The surface this antibody covered was mostly helical, a patch of a sulfate transporter from a Deltaproteobacteria bacterium where exposed leucines lay among polar and charged side chains. Nothing here was measured: every structure and every effect on binding came from computational prediction.

The target sequence was: MDIYRDDNNNIVIKGPLTVTEIETTYSRLEGLLEQLANNVVVDLSGVEEIDTTGLQLLLSLKKTAEKSGSFYMKNLSKPVKEAIQLSALEHVLEENIA

The starting antibody Fv was: VH: EVQLVESGAEVVKPGASVKMSCKASGYNFTKGFMHWIKQTPGQGLEWIGAILPSIDYTSYTQKFKVKATLTSDKSSSTAYMQLSSLTSEDSAVYFCARALYREGELREYWGQGTSVTVSS VL: DIVMTQSPASLTVSLGQRATISCRASKSFFEGLGIIIHWYQQRPGQPPKLLIYLNDDLASGVPARFNGSGSGTDFTLNIHPVEEEDAATYYCQHIFEFPLTFGSGTKLEIK

Predicted complex (target, then binder):
């Protein structure tokens, strides 16, 4: 599991977004978010597995970013798209898919 | 304009079934969940379940899995809930509800409620 | 299922004072990632109305005297200053995972 900023200042996540990884993932994202100015774009192309905990993490990013700017997710894999569609959070996260 | 219009009040006998409707307009009916909520007179709200019309996926609170059946008709943009084996405990107002993001804000639309009275 | 414990069941508040309503969820993952809730207002004879979404965002048309706060599993709805039209029942609801359970409600009366 890997999280970093690319050359366009997008946050790139590679690996599963599940309960097993969530504390580590949150801690690393928290550090990256302290460096963010306004607009957050998250590239999810490297995420092929996500559970409810991962979806809640994405919602937390949304709330943080939208305090001062915008939040968008891009390059969603099929499993991530389906997980959002079938979740309790579809109505709040689908607005943020670029 | 988004609207949810529910079917009219029902007075039914114990042991019977009732099927109520929620007709949606002003948005893409198949995109996203329609939720159903029970409210007993003078009491709180209970989430019954939700249906995703595009694929007929449903999820229910355990208490309602046998009691309630959620269906939809995409051609008429109408969601349905059937309640079976009615008892006095089923006397309540039943709402359909839908959440949509519009212009960066979450908005929720609720039907006016369908009153069900179970009496002998 | 997540149980939402709401308190008090009722309260009476003088016009212009503060009303405070609490909501607590039975489950969380860890301190940094709590659950997410909505708050609803319901006047007699009407369907519930979304008041605050995602813990602390005001719904469209809701006045700034309504404020949501809290994190983790503990959340608060504050109304200050309380006005006559605020007499209603208030509910919290979590949107973490199905089923999307509600709190038991708090009836606010204005004296």
């Amino acid at each position: 599991m890997d999280i970093y900023r690319d050359d366009n200042n997008n946050i790139v996540i590679k690996g599963p977004l599940t309960v097993t990884e969530i504390e580590t993932t949150y801690s690393r994202l928290e550090g990256l978010l302290e460096q963010l100015a306004n607009n957050v774009v998250v590239d999810l192309s490297g995420v092929e597995e996500i559970d409810t905990t991962g979806l809640q993490l994405l919602l937390s990013l949304k709330k943080t970013a939208e305090k001062s700017g915008s939040f968008y997710m891009k390059n969603l894999s099929k499993p991530v798209k389906e997980a959002i569609q079938l979740s309790a959070l579809e109505h709040v996260l689908e607005e943020n898919i670029a | 304009e988004v609207q949810l219009v529910e079917s009219g009040a029902e007075v039914v006998k114990p042991g019977a079934s009732v099927k109520m409707s929620c007709k949606a307009s002003g948005y893409n009916f198949t995109k996203g969940f329609m939720h159903w909520i029970k409210q007993t007179p003078g009491q709180g709200l209970e989430w019954i379940g939700a249906i995703l019309p595009s694929i007929d996926y449903t999820s229910y609170t355990q208490k309602f899995k046998v009691k309630a059946t959620l269906t939809s008709d995409k051609s008429s943009s109408t969601a349905y809930m059937q309640l079976s084996s009615l008892t006095s405990e089923d006397s309540a107002v039943y709402f359909c509800a839908r959440a949509l993001y519009r212009e960066g804000e979450l908005r929720e639309y609720w039907g006016q409620g369908t009153s069900v009275t179970v009496s002998s | 299922d997540i149980v939402m414990t709401q308190s008090p069941a009722s309260l009476t508040v003088s016009l212009g004072q503060r009303a405070t309503i609490s909501c607590r969820a039975s489950k969380s993952f860890f301190e940094g990632l709590g659950i997410i809730i909505h708050w609803y207002q319901q006047r007699p004879g009407q369907p519930p109305k979304l008041l605050i979404y995602l813990n602390d965002d005001l719904a469209s048309g809701v006045p700034a005297r309504f404020n949501g706060s809290g994190s983790g599993t503990d959340f608060t709805l504050n109304i200050h200053p309380v006005e006559e039209e605020d007499a209603a029942t208030y509910y919290c609801q979590h949107i973490f995972e199905f089923p999307l359970t509600f709190g038991s409600g708090t009836k606010l009366e204005i004296k």

Residues are numbered sequentially along each chain, without an antibody numbering scheme. Binder residues are marked heavy or light, and all others belong to the target. Each mutant was built on, and compared with, the best design so far, called the working design.

The first mutant was heavy Y101N + light L54I. Heavy Tyr101, in CDR-H3, had hydrogen-bonded to Lys62 and rested against Val92 and Glu95; light Leu54, in CDR-L2, had touched Leu59 and Lys63. What followed for predicted binding was a severe impairment. The asparagine met Glu94 and hydrogen-bonded to Glu95, while the isoleucine traded Leu59 for Val92. Losing the large ring may have mattered, but either substitution could have been responsible.

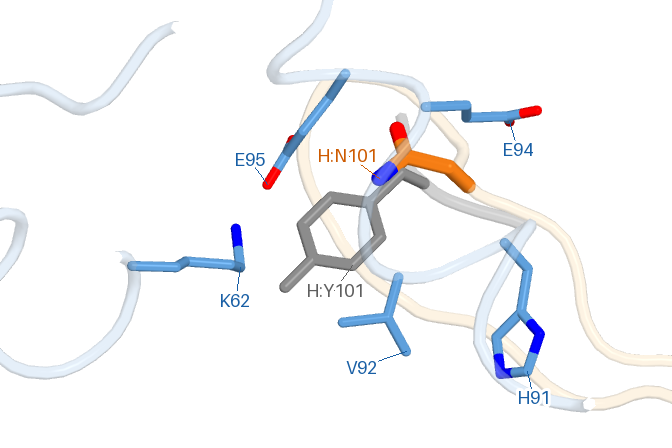
Heavy Y101N is shown with Lys62, His91, Val92, Glu94 and Glu95, the old side chain in gray, the new in orange and target residues in blue. Here and below, any dashes link polar atoms that lie close in one sampled model; the description keeps to bonds found in a majority of the models.

Heavy Y101K replaced the same tyrosine, this time alone. The computed verdict on binding was a large loss. Lysine formed a salt bridge with Glu95 but gave up Lys62 and Val92, and light Phe98 came off Ala88. A charge pair apparently could not make up for the ring's broader contact.

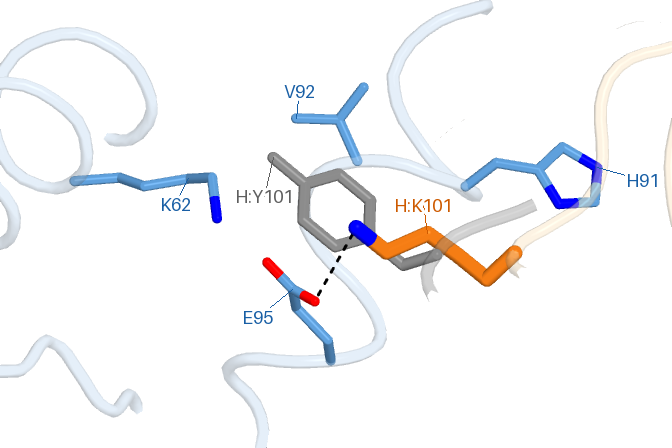
Heavy Y101K is shown with Lys62, His91, Val92 and Glu95.

Heavy L52F enlarged a CDR-H2 leucine that had leaned on Gln85. The predicted change in binding was a steep decrease. The mutant could not be placed reliably on the target, so crowding by the ring was only a guess.

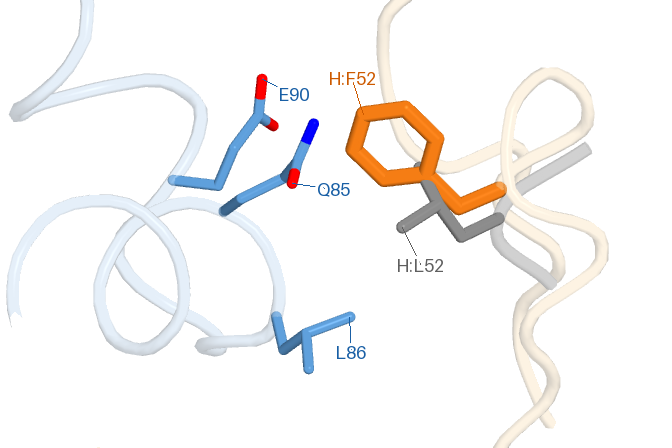
Heavy L52F appears beside Gln85, Leu86 and Glu90.

Consider light E97Y, at a CDR-L3 glutamate that had only grazed Thr52 and Ala88. It hurt predicted binding badly. No dependable binding arrangement emerged, and the glutamate's faint contacts did not explain so large an effect.

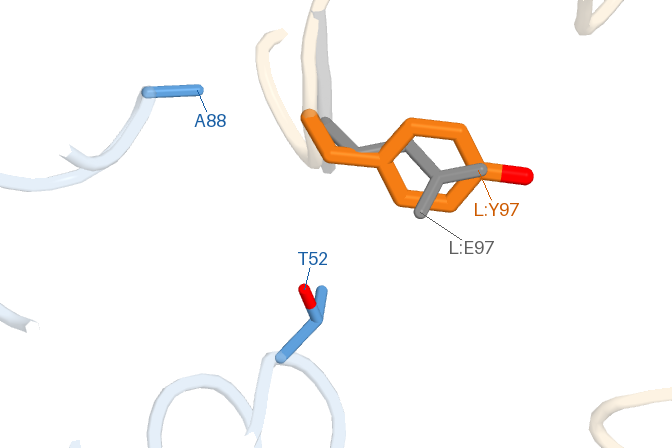
Light E97Y is laid onto the earlier design's pose, with Thr52 and Ala88.

Next door, the binder was changed by light F98D, replacing a ring that had lain against Ser87 and Ala88. Modelled binding was greatly impaired. The antibody's position became uncertain, plausibly because a short, charged aspartate was a poor cover for alanine's nonpolar surface.

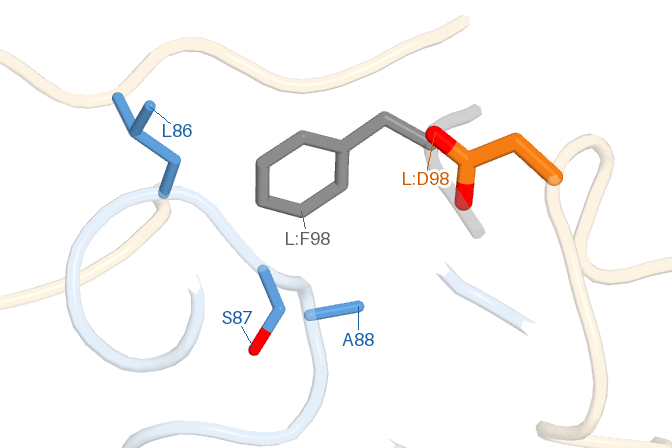
Light F98D is shown with Leu86, Ser87 and Ala88.

Heavy F33H + heavy Y57K replaced aromatic residues in CDR-H1 and CDR-H2 that had both pressed on Leu86. The call for predicted binding was essentially no change, so the starting sequence remained the working design. Histidine kept Leu86 and added hydrogen bonding to Glu90, whereas lysine hardly reached Leu86. At His91, heavy Ala99 gained a backbone hydrogen bond and heavy Leu106 lost its packing. Gains and losses may have cancelled.

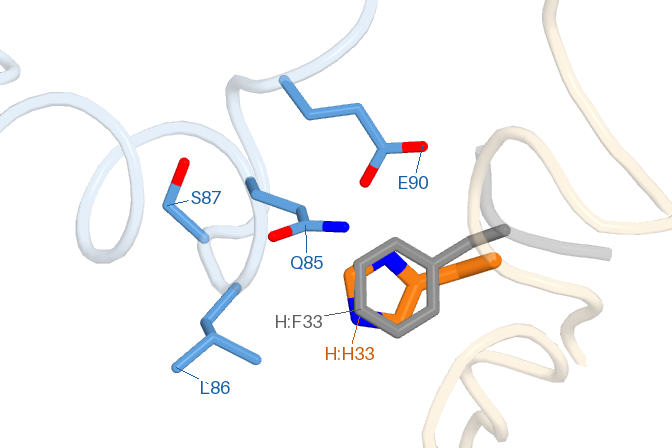
Heavy F33H appears with Gln85, Leu86, Ser87 and Glu90.

Light I36T put a hydroxyl where a CDR-L1 isoleucine had sat against Leu59. Predicted binding increased, and this became the working design. Threonine kept the Leu59 contact and hydrogen-bonded to Gln56, while light Phe96 picked up Thr53. It probably suited this mixed surface by offering a methyl group to the leucine and a hydroxyl to the glutamine.

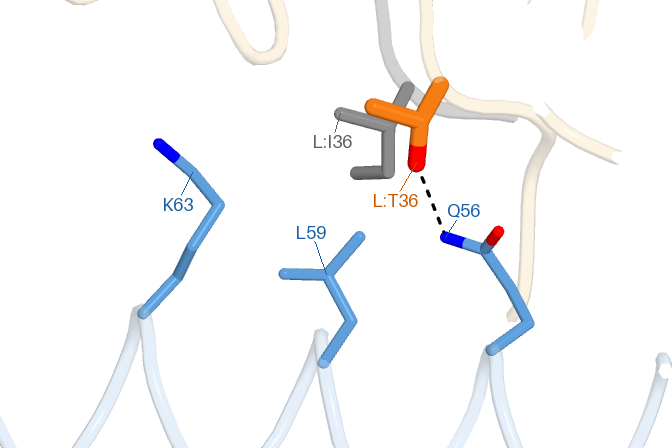
Light I36T is shown with Gln56, Leu59 and Lys63.

Now take heavy S54R + heavy I55P, in CDR-H2, where the serine had just brushed Gln85 and the isoleucine Leu86. The pair made little difference to predicted binding and was not kept. Arginine made a backbone hydrogen bond with Gln85 and proline settled against Leu86, so closer contact did not by itself bring a benefit.

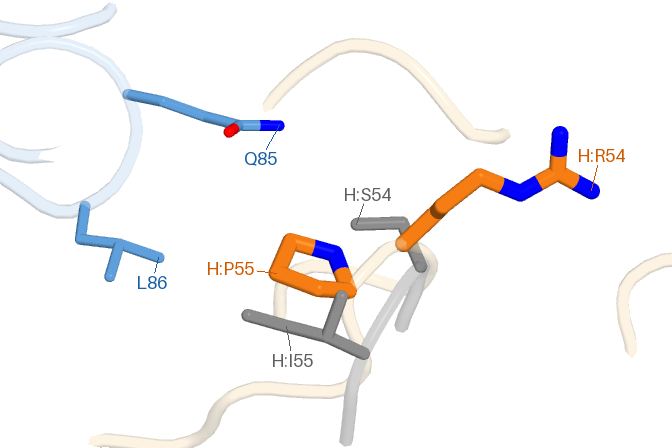
Heavy S54R + heavy I55P appears beside Gln85 and Leu86.

Heavy F33P removed a ring that, in the working design, touched Leu86 and Glu90. What followed was impaired binding in the prediction. Proline contacted His91 instead, which suggested that covering Leu86 mattered here, although its constraint on the backbone could also have contributed.

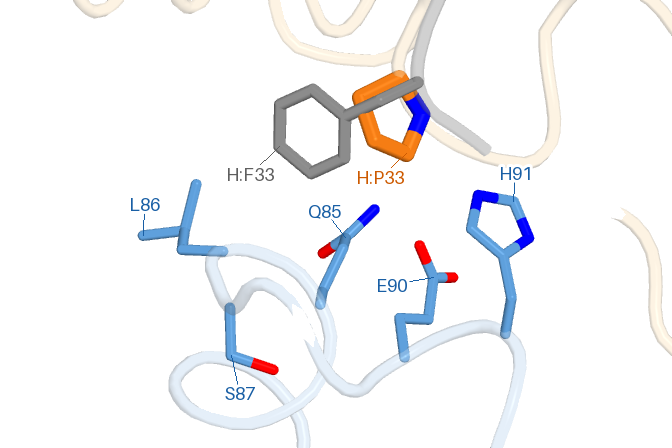
Heavy F33P is shown with Gln85, Leu86, Ser87, Glu90 and His91.

Heavy G32Q + light L33Q put glutamine into the first CDR of each chain. Heavy Gly32 had skimmed Glu90, while light Leu33 had nestled against Ile22, Gln56 and Leu57. The computed binding verdict was a loss. Neither glutamine made more than glancing contact, and light Phe96 lost Thr53. Removing leucine from a largely greasy patch was the likelier cause, though it was not tested alone.

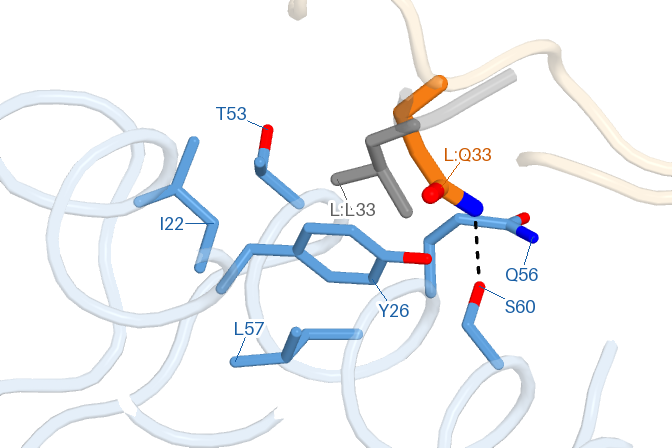
Light L33Q appears among Ile22, Tyr26, Thr53, Gln56, Leu57 and Ser60.

Light G32P replaced a CDR-L1 glycine that had made a backbone hydrogen bond to Tyr26. The modelled change in binding was an increase, and the proline joined light Thr36 in the working design. It lay against Tyr26 in place of the hydrogen bond, and heavy Lys31 gained a salt bridge with Glu94. Proline often stacks well on aromatic rings, and it may also have steadied the loop.

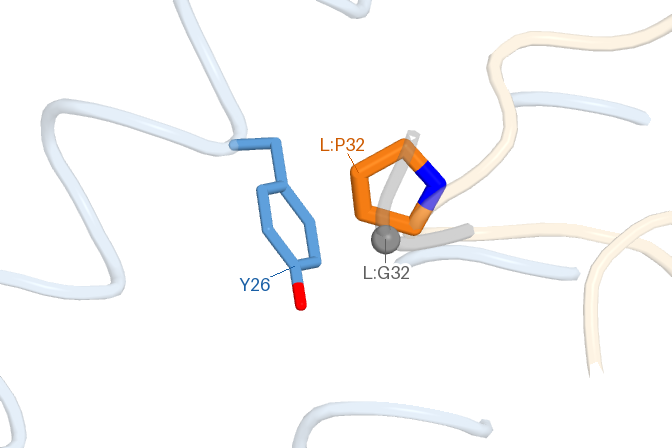
Light G32P is shown beside Tyr26.

Turn to heavy L106T, at a CDR-H3 leucine that by then scarcely reached His91. It left predicted binding about where it was and was set aside. Threonine only brushed His91 and Val92. The heavy Lys31 salt bridge disappeared, along with the packing of heavy Tyr101 on His91 and light Glu97 on Thr52, hinting that these contributed little.

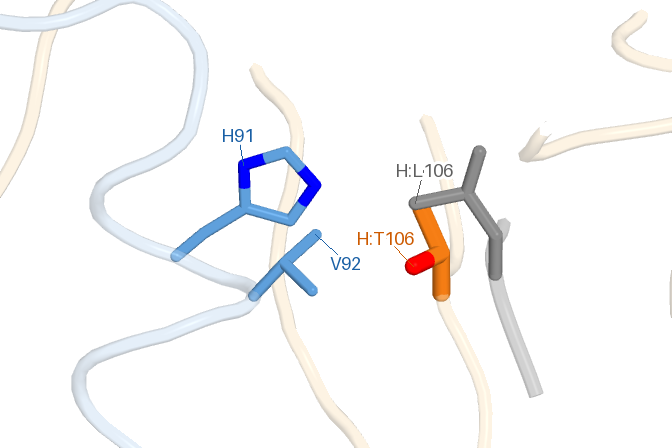
Heavy L106T appears with His91 and Val92.

The binder was next changed by heavy E103D, shortening a CDR-H3 glutamate that had a backbone hydrogen bond with Glu95. No clear net effect on computed binding followed, and the working design stood. Aspartate found no lasting contact, and the heavy Lys31 bridge vanished again. Both interactions seemed dispensable.

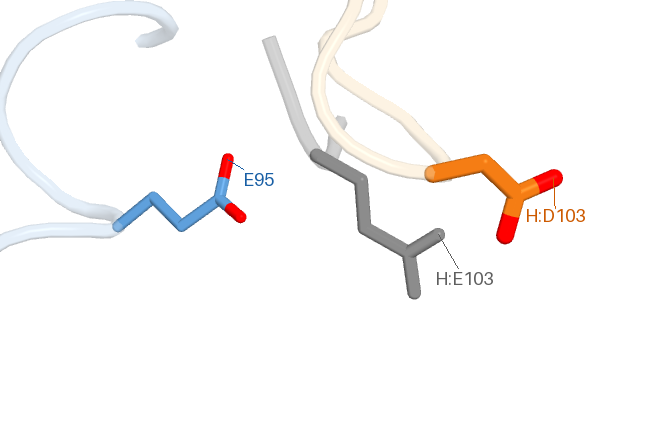
Heavy E103D is shown beside Glu95.

Light T36I + light E97K reverted the threonine that engaged Gln56 and Leu59, and reversed the charge of a glutamate resting on Thr52. The predicted binding call was a large loss. No trustworthy placement on the target remained. The reversion presumably surrendered the earlier gain, but the starting design had held a defined position with that isoleucine, so the lysine was also suspect.

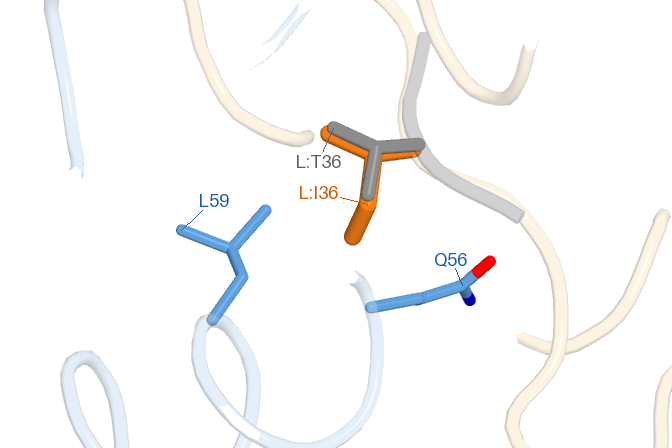
Light T36I appears with Gln56 and Leu59.

Heavy Y101R + light F96L replaced an aromatic residue in each third CDR. Heavy Tyr101 then touched Lys62, His91 and Val92, and light Phe96 touched Thr52 and Gln56. Predicted binding increased, and both substitutions entered the working design.

Arginine formed a salt bridge with Glu95 and hydrogen-bonded to the backbone of His91 and Val92, despite the like charge of Lys62 nearby. Its branched guanidinium group may have supplied the wider grip that lysine lacked. The leucine kept the old partners and added Leu55 and Leu89. Elsewhere, heavy Phe33 reached Ala88, heavy Leu106 regained His91 and light Phe29 met Thr52. Neither substitution could be credited alone.

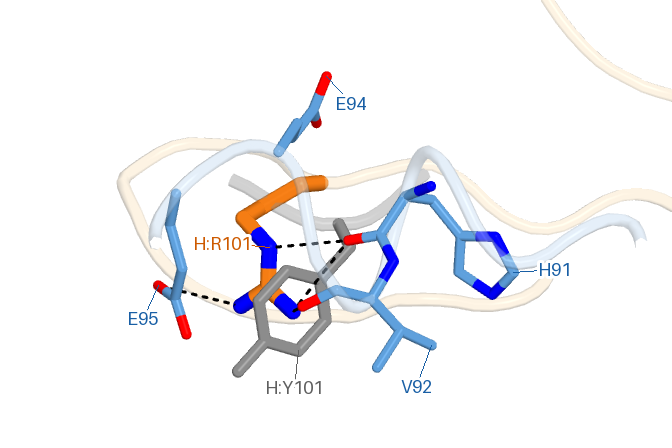
Heavy Y101R is shown with His91, Val92, Glu94 and Glu95, the old binder laid onto the new pose.

Consider heavy F33I + light S28F. Heavy Phe33 had covered Leu86 and Ala88, while light Ser28, in CDR-L1, had no consistent target contact. The pair hurt modelled binding severely. Isoleucine held only Leu86, and the new phenylalanine found no steady partner. Packing shifted across the light chain, with both gains and losses, and heavy Arg101 lost its bond to Val92. Isoleucine may have been a poor stand-in for a flat ring, but an indirect effect of light Phe28 was also possible.

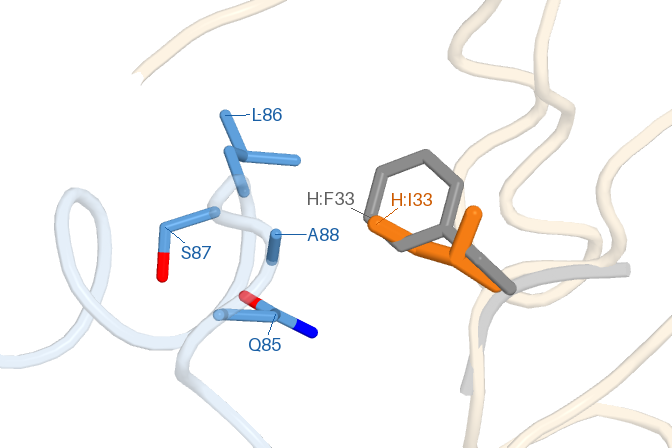
Heavy F33I appears with Gln85, Leu86, Ser87 and Ala88.

Heavy L52V + light L96R changed the heavy leucine on Gln85 and the light leucine among Thr52, Leu55, Gln56 and Leu89. What followed for predicted binding was impairment. Valine lost Gln85 and merely grazed Leu86. The new arginine hydrogen-bonded to Thr52 and Thr53 and kept Gln56, but left Leu55 and Leu89, while heavy Arg101 again lost Val92. The added polar bonds probably did not repay the lost packing, though the blame could not be divided.

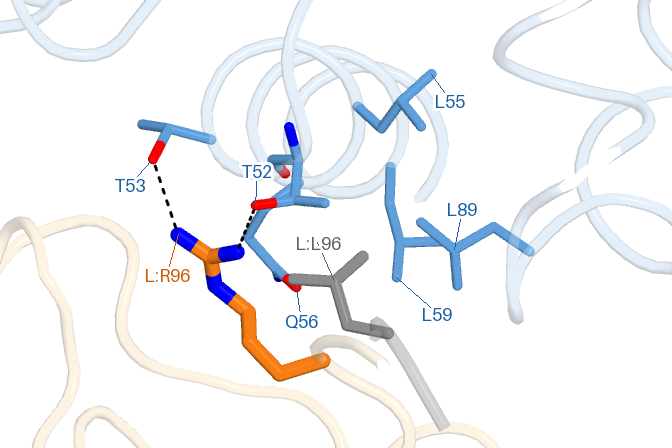
Light L96R is shown among Thr52, Thr53, Leu55, Gln56, Leu59 and Leu89.

The best design overall carried heavy Y101R + light G32P + light I36T + light F96L. It was predicted to bind far better than the start, with a confidently modelled interface.

Its sequence was: VH: EVQLVESGAEVVKPGASVKMSCKASGYNFTKGFMHWIKQTPGQGLEWIGAILPSIDYTSYTQKFKVKATLTSDKSSSTAYMQLSSLTSEDSAVYFCARALRREGELREYWGQGTSVTVSS VL: DIVMTQSPASLTVSLGQRATISCRASKSFFEPLGITIHWYQQRPGQPPKLLIYLNDDLASGVPARFNGSGSGTDFTLNIHPVEEEDAATYYCQHILEFPLTFGSGTKLEIK

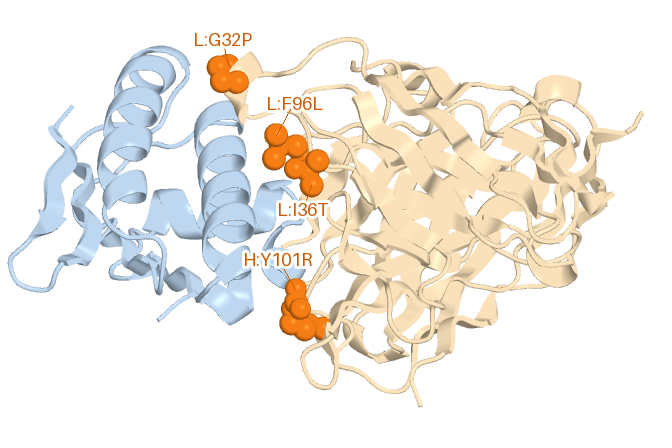
The whole final complex is shown with the target pale blue, the binder pale orange and the side chains that differ from the start as orange spheres.

For this target, the predictions favored a light chain that laid nonpolar side chains across the helices: light Phe29 by Thr52 and Thr53, light Phe30 and light Pro32 around Tyr26, and light Leu33 against Gln56 and Leu57. Light Phe98 covered Ala88, while light Asp56 and light Asp57, never varied, paired with Lys63. Threonine beat isoleucine at light 36, although its bond to Gln56 was not among the final design's main contacts.

On the heavy chain, they favored an aromatic ring at position 33 over Leu86 and a leucine at position 52 against Gln85. Heavy 101 did best with a large side chain able to span several partners, especially arginine, which engaged Glu95 and the neighboring backbone and was favored together with leucine at light 96.

The predictions argued against lysine at heavy 101, phenylalanine at heavy 52, proline at heavy 33, tyrosine at light 97 and aspartate at light 98. Paired substitutions also cast doubt on glutamine at light 33, arginine at light 96 and lysine at light 97. Across this surface, new hydrogen bonds and salt bridges tended to be favored only when the surrounding packing survived.